Side-chain swaps in a minibinder against a Streptomyces NPCBM/NEW2 domain

The target was an NPCBM/NEW2 domain-containing protein from Streptomyces, and the sequence used may represent a single domain of it. The binder was a miniprotein of 66 residues.

Target sequence: MEDNDPWNYETGKARINAEDHLRTLLGNKGEASATWQLDRKYASFVTRLGVTDESATGDSVVFTIKVDDQPPREITMGPGQAPESVTVDLTGAFRVIFRVENARIGQTLGIGAWIDPVLTK

Starting binder: QPFLLEPLATVNGRQFYAIFQSNGNVYVAYDDKDIPLDDFLSKTPEELGISKEEYEEVRKAVKEDL

A model of the two together, with the target as the first chain:
Amino acid sequence: MEDNDPWNYETGKARINAEDHLRTLLGNKGEASATWQLDRKYASFVTRLGVTDESATGDSVVFTIKVDDQPPREITMGPGQAPESVTVDLTGAFRVIFRVENARIGQTLGIGAWIDPVLTK
Amino acid sequence: QPFLLEPLATVNGRQFYAIFQSNGNVYVAYDDKDIPLDDFLSKTPEELGISKEEYEEVRKAVKEDL
Repeated sequence: MEDNDPWNYETGKARINAEDHLRTLLGNKGEASATWQLDRKYASFVTRLGVTDESATGDSVVFTIKVDDQPPREITMGPGQAPESVTVDLTGAFRVIFRVENARIGQTLGIGAWIDPVLTK
Repeated sequence: QPFLLEPLATVNGRQFYAIFQSNGNVYVAYDDKDIPLDDFLSKTPEELGISKEEYEEVRKAVKEDL
């Protein structure tokens, strides 16, 4: 895995829409991004997305999935939403970038979570 | 450490994953446990709290996929 920008994800358990999730990537500091080298070894990326209950008064967050040079896929999530499932085709892909950020600048921070992010062959 | 999961095996409804951390470390995940790969491979099924069948399927998946 390749180093990313200075806004690294935190990891751990998160409560989302009143349910605990054991293994999540968390955007605790308003923005996080990670790049994963795939080397064409994978067929799909599967995850759920949510906003932590701890940030219930926070703004919505935008999740971005960028596969190689393809147009990025953006998903907006707000506090209190049930987790949303996402599947992304990775066939033949070399690299994927996972980014989360607040939807509006200068608002109360929403904390976005990638729930159980899975690479499937 | 940022991570991603990869499915390893499902045995009688019990799910086993590999956790790949950004720093190159690998864990086997099942239930609420994350066990370093080398530790998983060096321990007995009894020590890991799993059946022999589960252990054998996960070892097979590790050999084939990792």

The site on the target combined strand residues, including Leu25, Trp36, Phe45, Phe98, Val118 and Leu119, with loop residues such as Arg23, Tyr42, Asp116, Pro117 and Lys121. The starting binder laid its first strand, from Phe3 to Pro7, along this surface, and the backbone of its Leu5 formed hydrogen bonds with the backbone of target Pro117 and Leu119. Further along the binder, Asp31, Lys33 and Asp34 met target Arg23.

All structures and effects described here came from computation, and none was measured in an experiment. Every swap was made in the binder, and each variant was built on and compared with the reference, meaning the best design up to that point.

Variant 1. Ala29 to Leu, in the third strand, reduced predicted binding. Alanine had only grazed target Arg23, whereas leucine packed against it. The polar contacts around that arginine also changed: binder Lys33 lost its backbone hydrogen bond and Asp34 its salt bridge, while Asp32 formed a salt bridge instead. The larger side chain probably disturbed an arrangement worth more than the added packing. The starting design remained the reference.

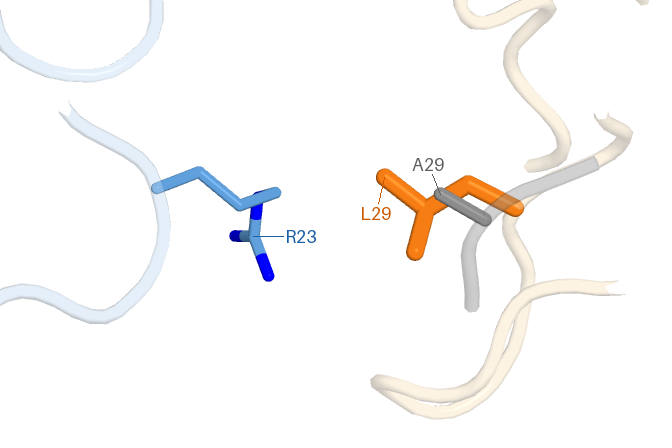
Ala29 to Leu beside target Arg23, with the old side chain in gray, the new one in orange and the target in blue. Only one of the repeated predictions is pictured each time, with dashes for its possible hydrogen bonds; a bond that most other predictions lack is treated as absent in the text.

Variant 2. Phe20 to Leu, in the second strand, improved predicted binding. The phenylalanine had made only marginal contact with target Trp36, but leucine settled against it. A branched aliphatic side chain seemingly fitted beside the indole better than a rigid ring did, despite being smaller. This variant became the reference.

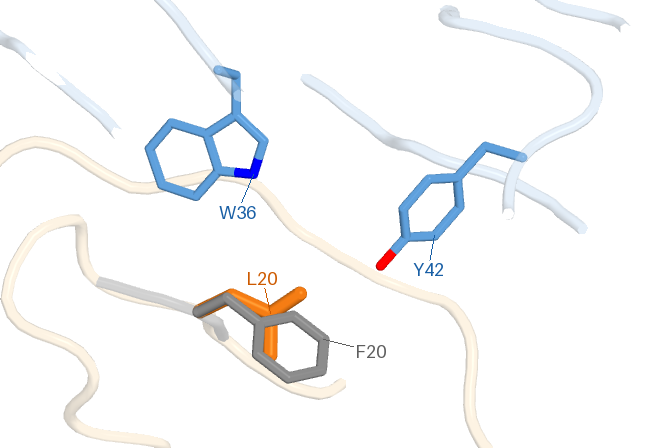
Phe20 to Leu, shown with target Trp36 and Tyr42.

Variant 3. With Glu6 to Asp, in the first strand, computed binding went down sharply. Glutamate had made a hydrogen bond to target Tyr42 and a salt bridge to Lys121. Aspartate, with the same charge but one methylene less, merely brushed target Leu119 and Lys121. Shorter reach could explain the missing contacts, although this variant alone could not show that their loss caused the drop. Glu6 was retained.

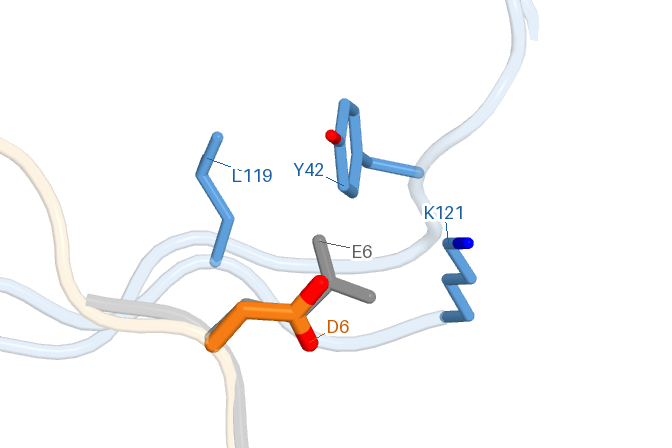
Glu6 to Asp, shown with target Tyr42, Leu119 and Lys121.

Variant 4. Leu4 to Gln together with Asp34 to His ranked far lower, and the binder could no longer be placed reliably on the target. In the reference, Leu4 of the first strand sat among target Trp36, Phe98, Pro117 and Leu119, while Asp34 of the fourth strand paired with Arg23. The variant put a polar amide at a hydrophobic patch and also removed a negative charge, so either swap could have been responsible. Both were discarded.

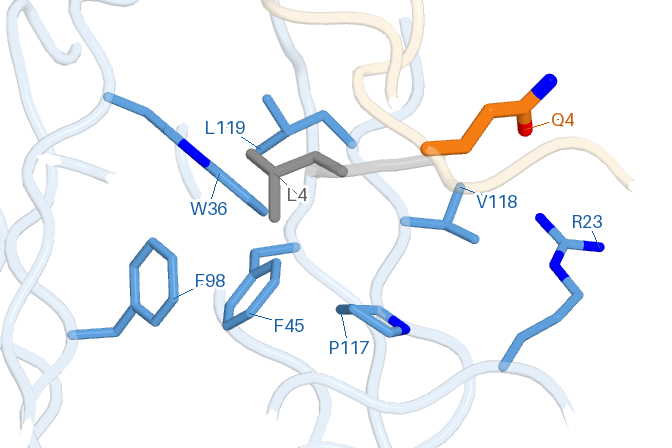
Leu4 to Gln, shown with target Arg23, Trp36, Phe45, Phe98, Pro117, Val118 and Leu119.

Variant 5. Pro7 to Ile with Leu20 to Ile reduced predicted binding. Pro7, in the first strand, had rested on target Val118 and Thr120, and isoleucine kept only the Val118 contact. At position 20, isoleucine still lay against target Trp36. The loss at Thr120 may have mattered, as may the different branching at position 20, but the effects could not be separated. The reference stood.

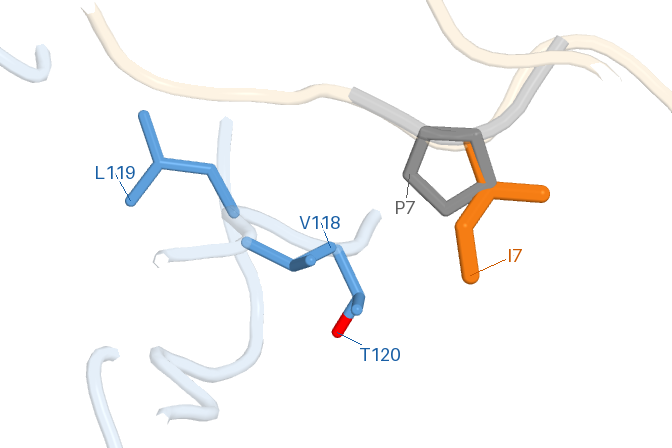
Pro7 to Ile, shown with target Val118, Leu119 and Thr120.

Variant 6. For Ile19 to Gln with Asp31 to Gly, computed binding went up. Position 19, in the second strand, had little contact with target Arg23 either before or after. Loop position 31 kept its backbone hydrogen bond to that arginine, and binder Ala29 now packed against it too. Glycine may have let the loop settle more comfortably, but neither swap could be credited alone. Both were carried forward in the new reference.

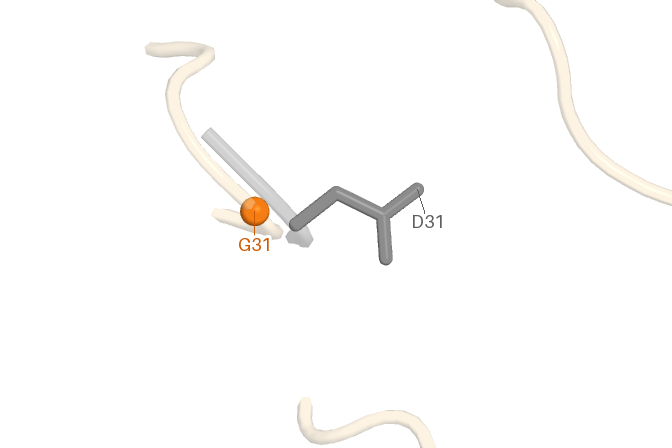
Asp31 to Gly, with no target residue near enough to be drawn.

Variant 7. Gln19 to Tyr with Leu20 to Trp ranked far lower and gave no dependable model of the complex. Gln19 had been at the fringe of target Arg23, and Leu20 against target Trp36. Adjacent large aromatics may have crowded the interface or the binder's own fold. That would agree with the earlier preference for leucine over phenylalanine at position 20, though the tryptophan was not tested alone. Neither swap was kept.

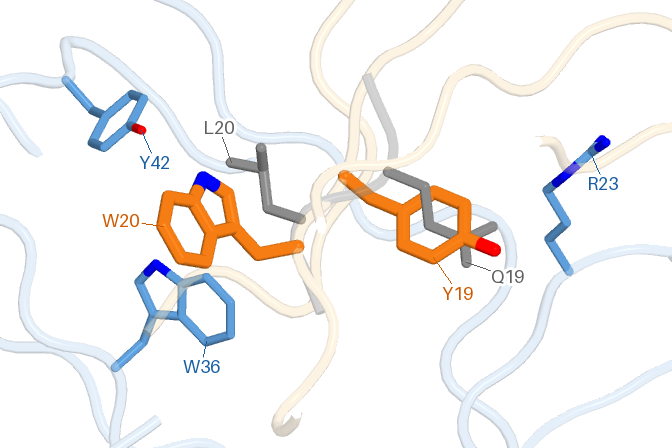
Leu20 to Trp and Gln19 to Tyr, laid onto the earlier design's pose, with target Arg23, Trp36 and Tyr42.

Variant 8. Leu4 to Lys with Leu20 to Met greatly reduced predicted binding, leaving the binder's position uncertain. Both leucines had contacted target Trp36, and Leu4 also Phe98, Pro117 and Leu119. Methionine preserved hydrophobic character, whereas lysine brought a charge to a nonpolar patch. Lysine was thus the likelier cause on chemical grounds, and the reference kept both leucines.

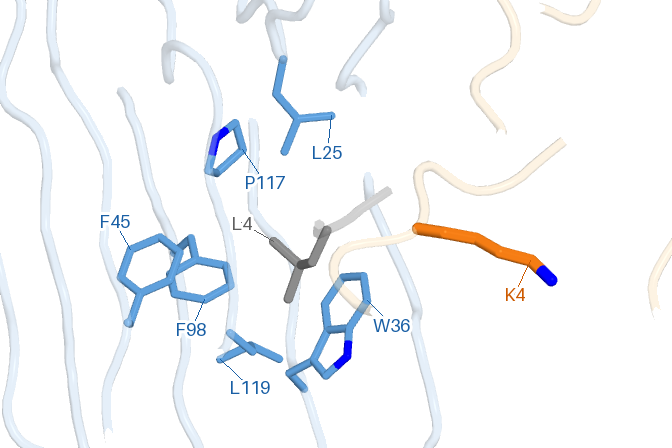
Leu4 to Lys, shown with target Leu25, Trp36, Phe45, Phe98, Pro117 and Leu119.

Variant 9. Tyr17 to Leu with Gly31 to Ala left predicted binding essentially unchanged. Tyr17, in the second strand, had leaned on target Val118, while leucine found no lasting contact. Ala31 preserved the backbone hydrogen bond to target Arg23, and binder Leu5 gained packing on target Pro117. The tyrosine contact was apparently either minor or compensated for. The reference was not replaced.

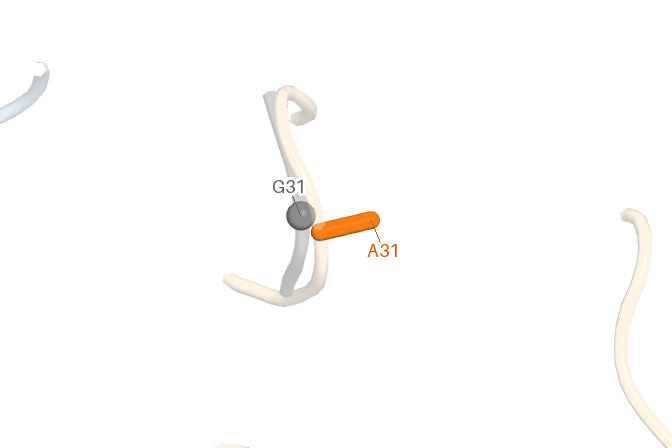
Gly31 to Ala, with no target residue close enough to appear.

Variant 10. Leu4 to Asp sent computed binding steeply down, and no trustworthy binding mode remained. Here the swap at position 4 stood alone, so it accounted for the whole effect. A short carboxylate could hardly replace leucine's packing against target Trp36, Phe98, Pro117 and Leu119, and shielding its charge from water there would be costly. Leu4 stayed.

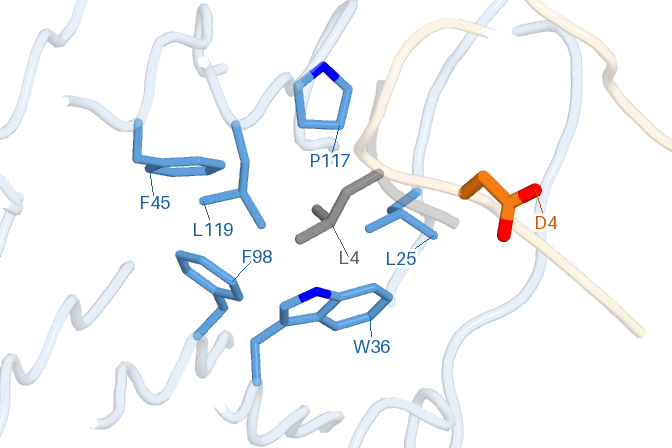
Leu4 to Asp, shown with target Leu25, Trp36, Phe45, Phe98, Pro117 and Leu119.

Variant 11. Leu5 to Phe, in the first strand, ranked lower. Phenylalanine kept leucine's packing on target Arg23, Asp116 and Val118, preserved the backbone pairing with Pro117 and Leu119, and added packing on Pro117. Elsewhere, binder Leu20 lost its contact with target Trp36 and binder Ser22 gained one. The ring may have shifted the binder enough to spoil the fit of Leu20. The swap was dropped.

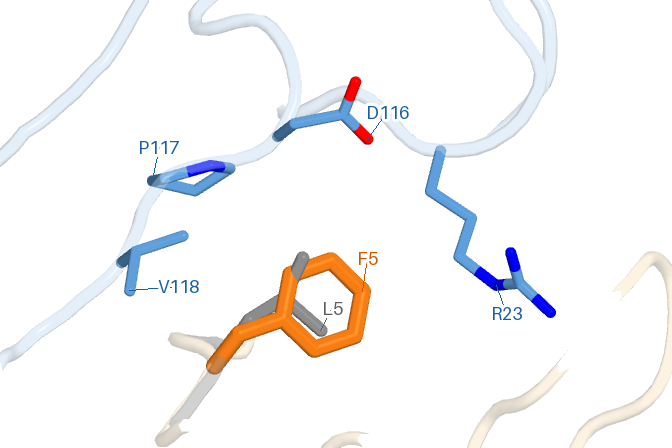
Leu5 to Phe, shown with target Arg23, Asp116, Pro117 and Val118.

Variant 12. Ala29 to Leu, now made in the reference carrying Gln19, Leu20 and Gly31, reduced predicted binding by a large margin. Alanine already packed on target Arg23 in this background, so leucine gained no new partner. As in variant 1, binder Asp34 lost its salt bridge to the arginine. The repetition suggested that bulk at position 29 interfered with this charge pair. Ala29 was retained.

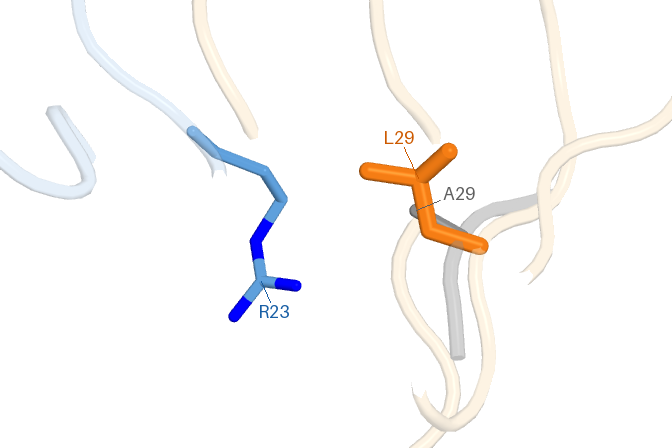
Ala29 to Leu, shown next to target Arg23.

Variant 13. Glu6 to Ser with Ser22 to Thr ranked about level with the reference. Serine gave up the hydrogen bond to target Tyr42 and the salt bridge to Lys121, keeping only faint contact with Tyr42 and Leu119. Loop position 22 moved its packing from target Met1 to Trp36. Either the threonine made up for the loss, or the polar contacts of Glu6 were worth less than variant 3 had suggested. Neither swap was adopted.

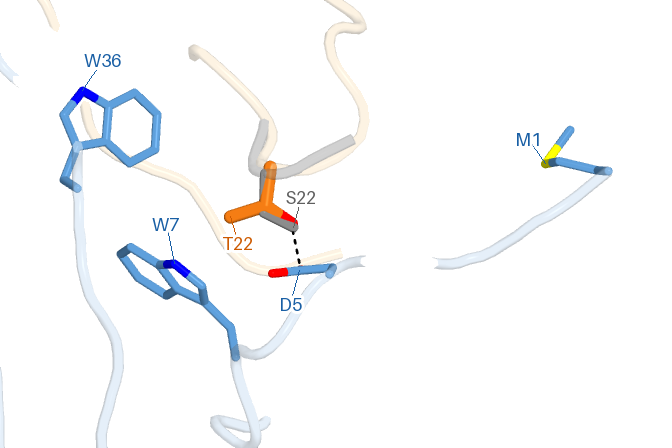
Ser22 to Thr, shown with target Met1, Asp5, Trp7 and Trp36.

Variant 14. With Leu4 to Phe, predicted binding was about the same. The ring maintained the contacts with target Trp36, Phe98, Pro117 and Leu119 and also reached Phe45. The patch thus appeared to accept a larger hydrophobic side chain, although the extra contact brought no clear benefit. The reference kept leucine.

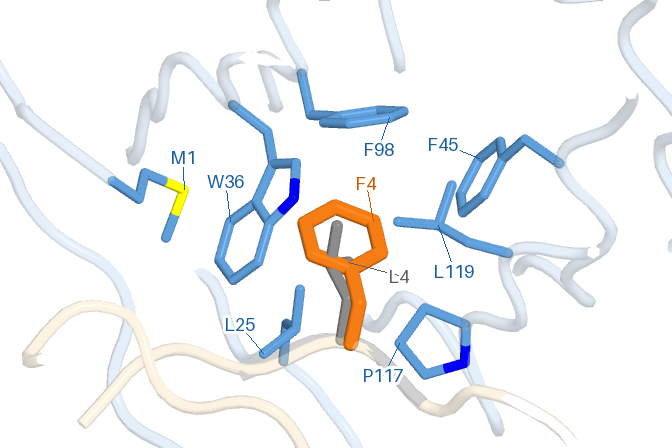
Leu4 to Phe, shown with target Met1, Leu25, Trp36, Phe45, Phe98, Pro117 and Leu119.

Variant 15. Leu4 to Thr with Tyr17 to His brought computed binding far down, with no convincing placement of the binder. Threonine was smaller and more polar than the leucine that had occupied the patch around target Trp36 and Phe98, and histidine replaced the tyrosine beside target Val118. Since variant 9 had tolerated losing that tyrosine, position 4 was the more probable source of the drop. Both swaps were rejected.

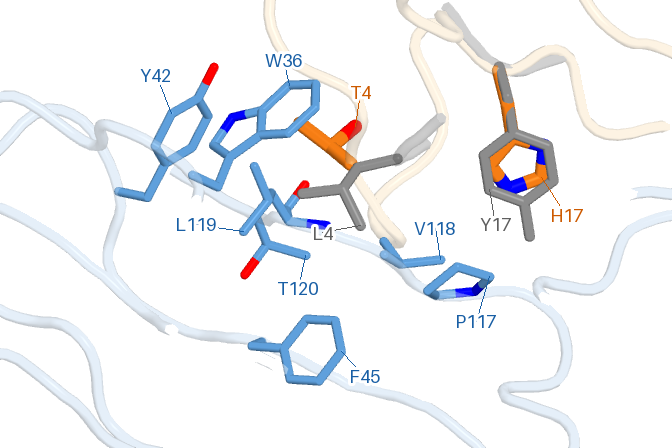
Leu4 to Thr and Tyr17 to His, laid onto the earlier design's pose, with target Trp36, Tyr42, Phe45, Pro117, Val118, Leu119 and Thr120.

Variant 16. Leu5 to Tyr with Glu6 to Asp ranked much lower. Tyrosine kept the packing and backbone pairing of leucine, adding a hydrogen bond to target Arg23 and packing on Pro117. Asp6 this time held on to both target Tyr42 and Lys121, so those contacts did not explain the result. As with Phe5, binder Ser22 replaced Leu20 against target Trp36, and binder Ala29 also came away from Arg23. An aromatic ring at position 5 again seemed to shift the binder, but the aspartate may have contributed as well. The reference was unchanged.

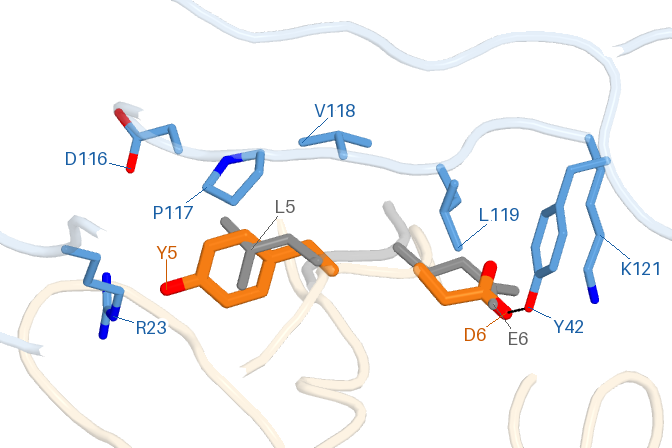
Leu5 to Tyr and Glu6 to Asp, shown with target Arg23, Tyr42, Asp116, Pro117, Val118, Leu119 and Lys121.

Variant 17. Glu6 to Asp with Asp34 to Glu reduced predicted binding. Asp6 lost the bonds to target Tyr42 and Lys121 and only skimmed Leu119 and Lys121, while Glu34 preserved the salt bridge to target Arg23. Aspartate at position 6 was the likelier culprit, having been unfavorable on its own, though the contacts did not reveal why it fared worse than serine had in variant 13. Neither swap was carried forward.

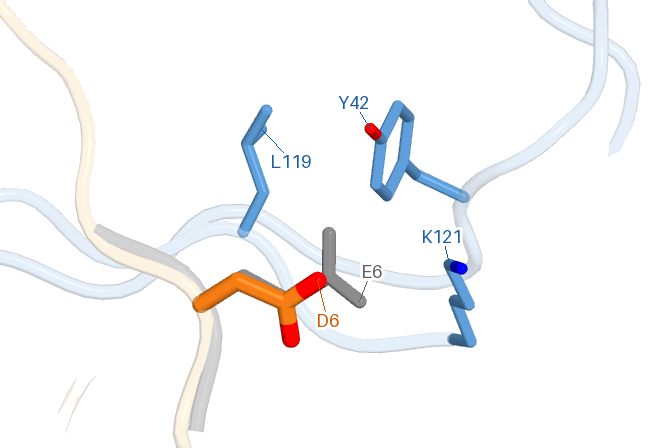
Glu6 to Asp, drawn with target Tyr42, Leu119 and Lys121.

Variant 18. For Pro2 to Glu with Leu5 to Glu, computed binding fell heavily and the complex could not be modelled with confidence. Pro2, in the loop before the first strand, had rested on target Met1 and Trp7, and Leu5 on target Arg23, Asp116 and Val118. Both swaps exchanged a nonpolar side chain for a charged one, and Glu5 might also have been repelled by Asp116. Their shares could not be told apart, and both were discarded.

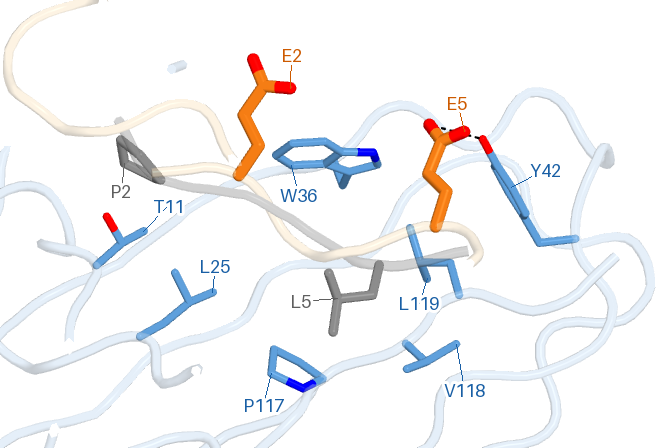
Leu5 to Glu and Pro2 to Glu, shown with target Thr11, Leu25, Trp36, Tyr42, Pro117, Val118 and Leu119.

Variant 19. Gly31 to Ala by itself made no appreciable difference to predicted binding. The hydrogen bond to target Arg23 persisted, as expected for a contact made through the backbone. The loop evidently had room for a methyl group and did not appear to need the special flexibility of glycine. The reference kept Gly31.

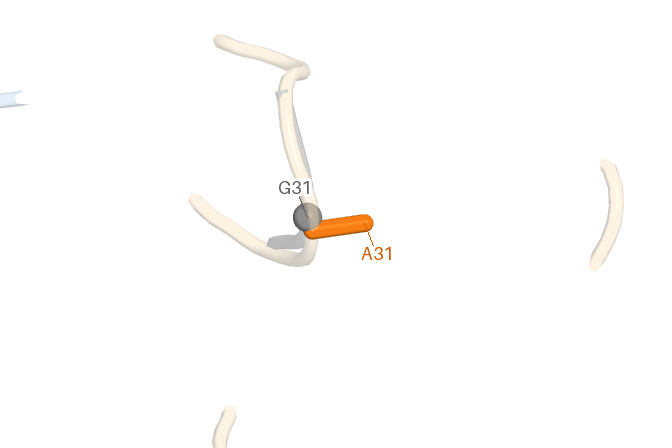
Gly31 to Ala, with no target residue within drawing distance.

The best design overall was variant 6, which differed from the start by Ile19 to Gln, Phe20 to Leu and Asp31 to Gly. It ranked higher than the starting binder, and its interface was predicted with confidence.

Final binder: QPFLLEPLATVNGRQFYAQLQSNGNVYVAYGDKDIPLDDFLSKTPEELGISKEEYEEVRKAVKEDL

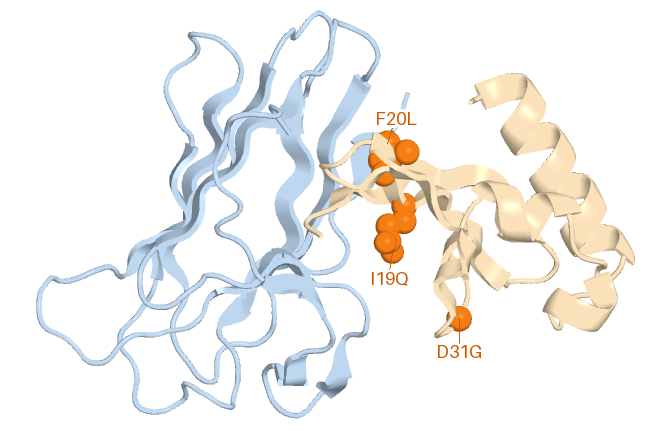
The whole final complex, with the target in pale blue, the binder in pale orange and the side chains that differ from the start as orange spheres.

Taken together, the predictions favored a binder whose first strand paired with the backbone of target Pro117 and Leu119 and placed a sizeable hydrophobic side chain at position 4, against target Trp36 and Phe98. Leucine and phenylalanine served about equally there. Every variant with a polar or charged residue at that position lost its reliable pose, although only aspartate was tested alone. At position 5, leucine was preferred to aromatic rings, even though the rings made more contacts. Binder Phe3 packed broadly on target Thr11, Arg23, Thr24, Leu25 and Pro117 but was never varied, and the prolines at positions 2 and 7 were replaced only in paired swaps that ranked lower.

Around this strand, the predictions favored leucine at position 20 against target Trp36, and a small alanine at position 29 that left target Arg23 free to pair with binder Asp34. Glycine and alanine both suited position 31. Glutamate at position 6 reached target Tyr42 and Lys121, although serine was tolerated alongside Thr22. The choices to avoid, according to the predictions, were polarity or charge at position 4, aromatic rings at positions 5 and 20, aspartate at position 6, and a side chain as bulky as leucine at position 29.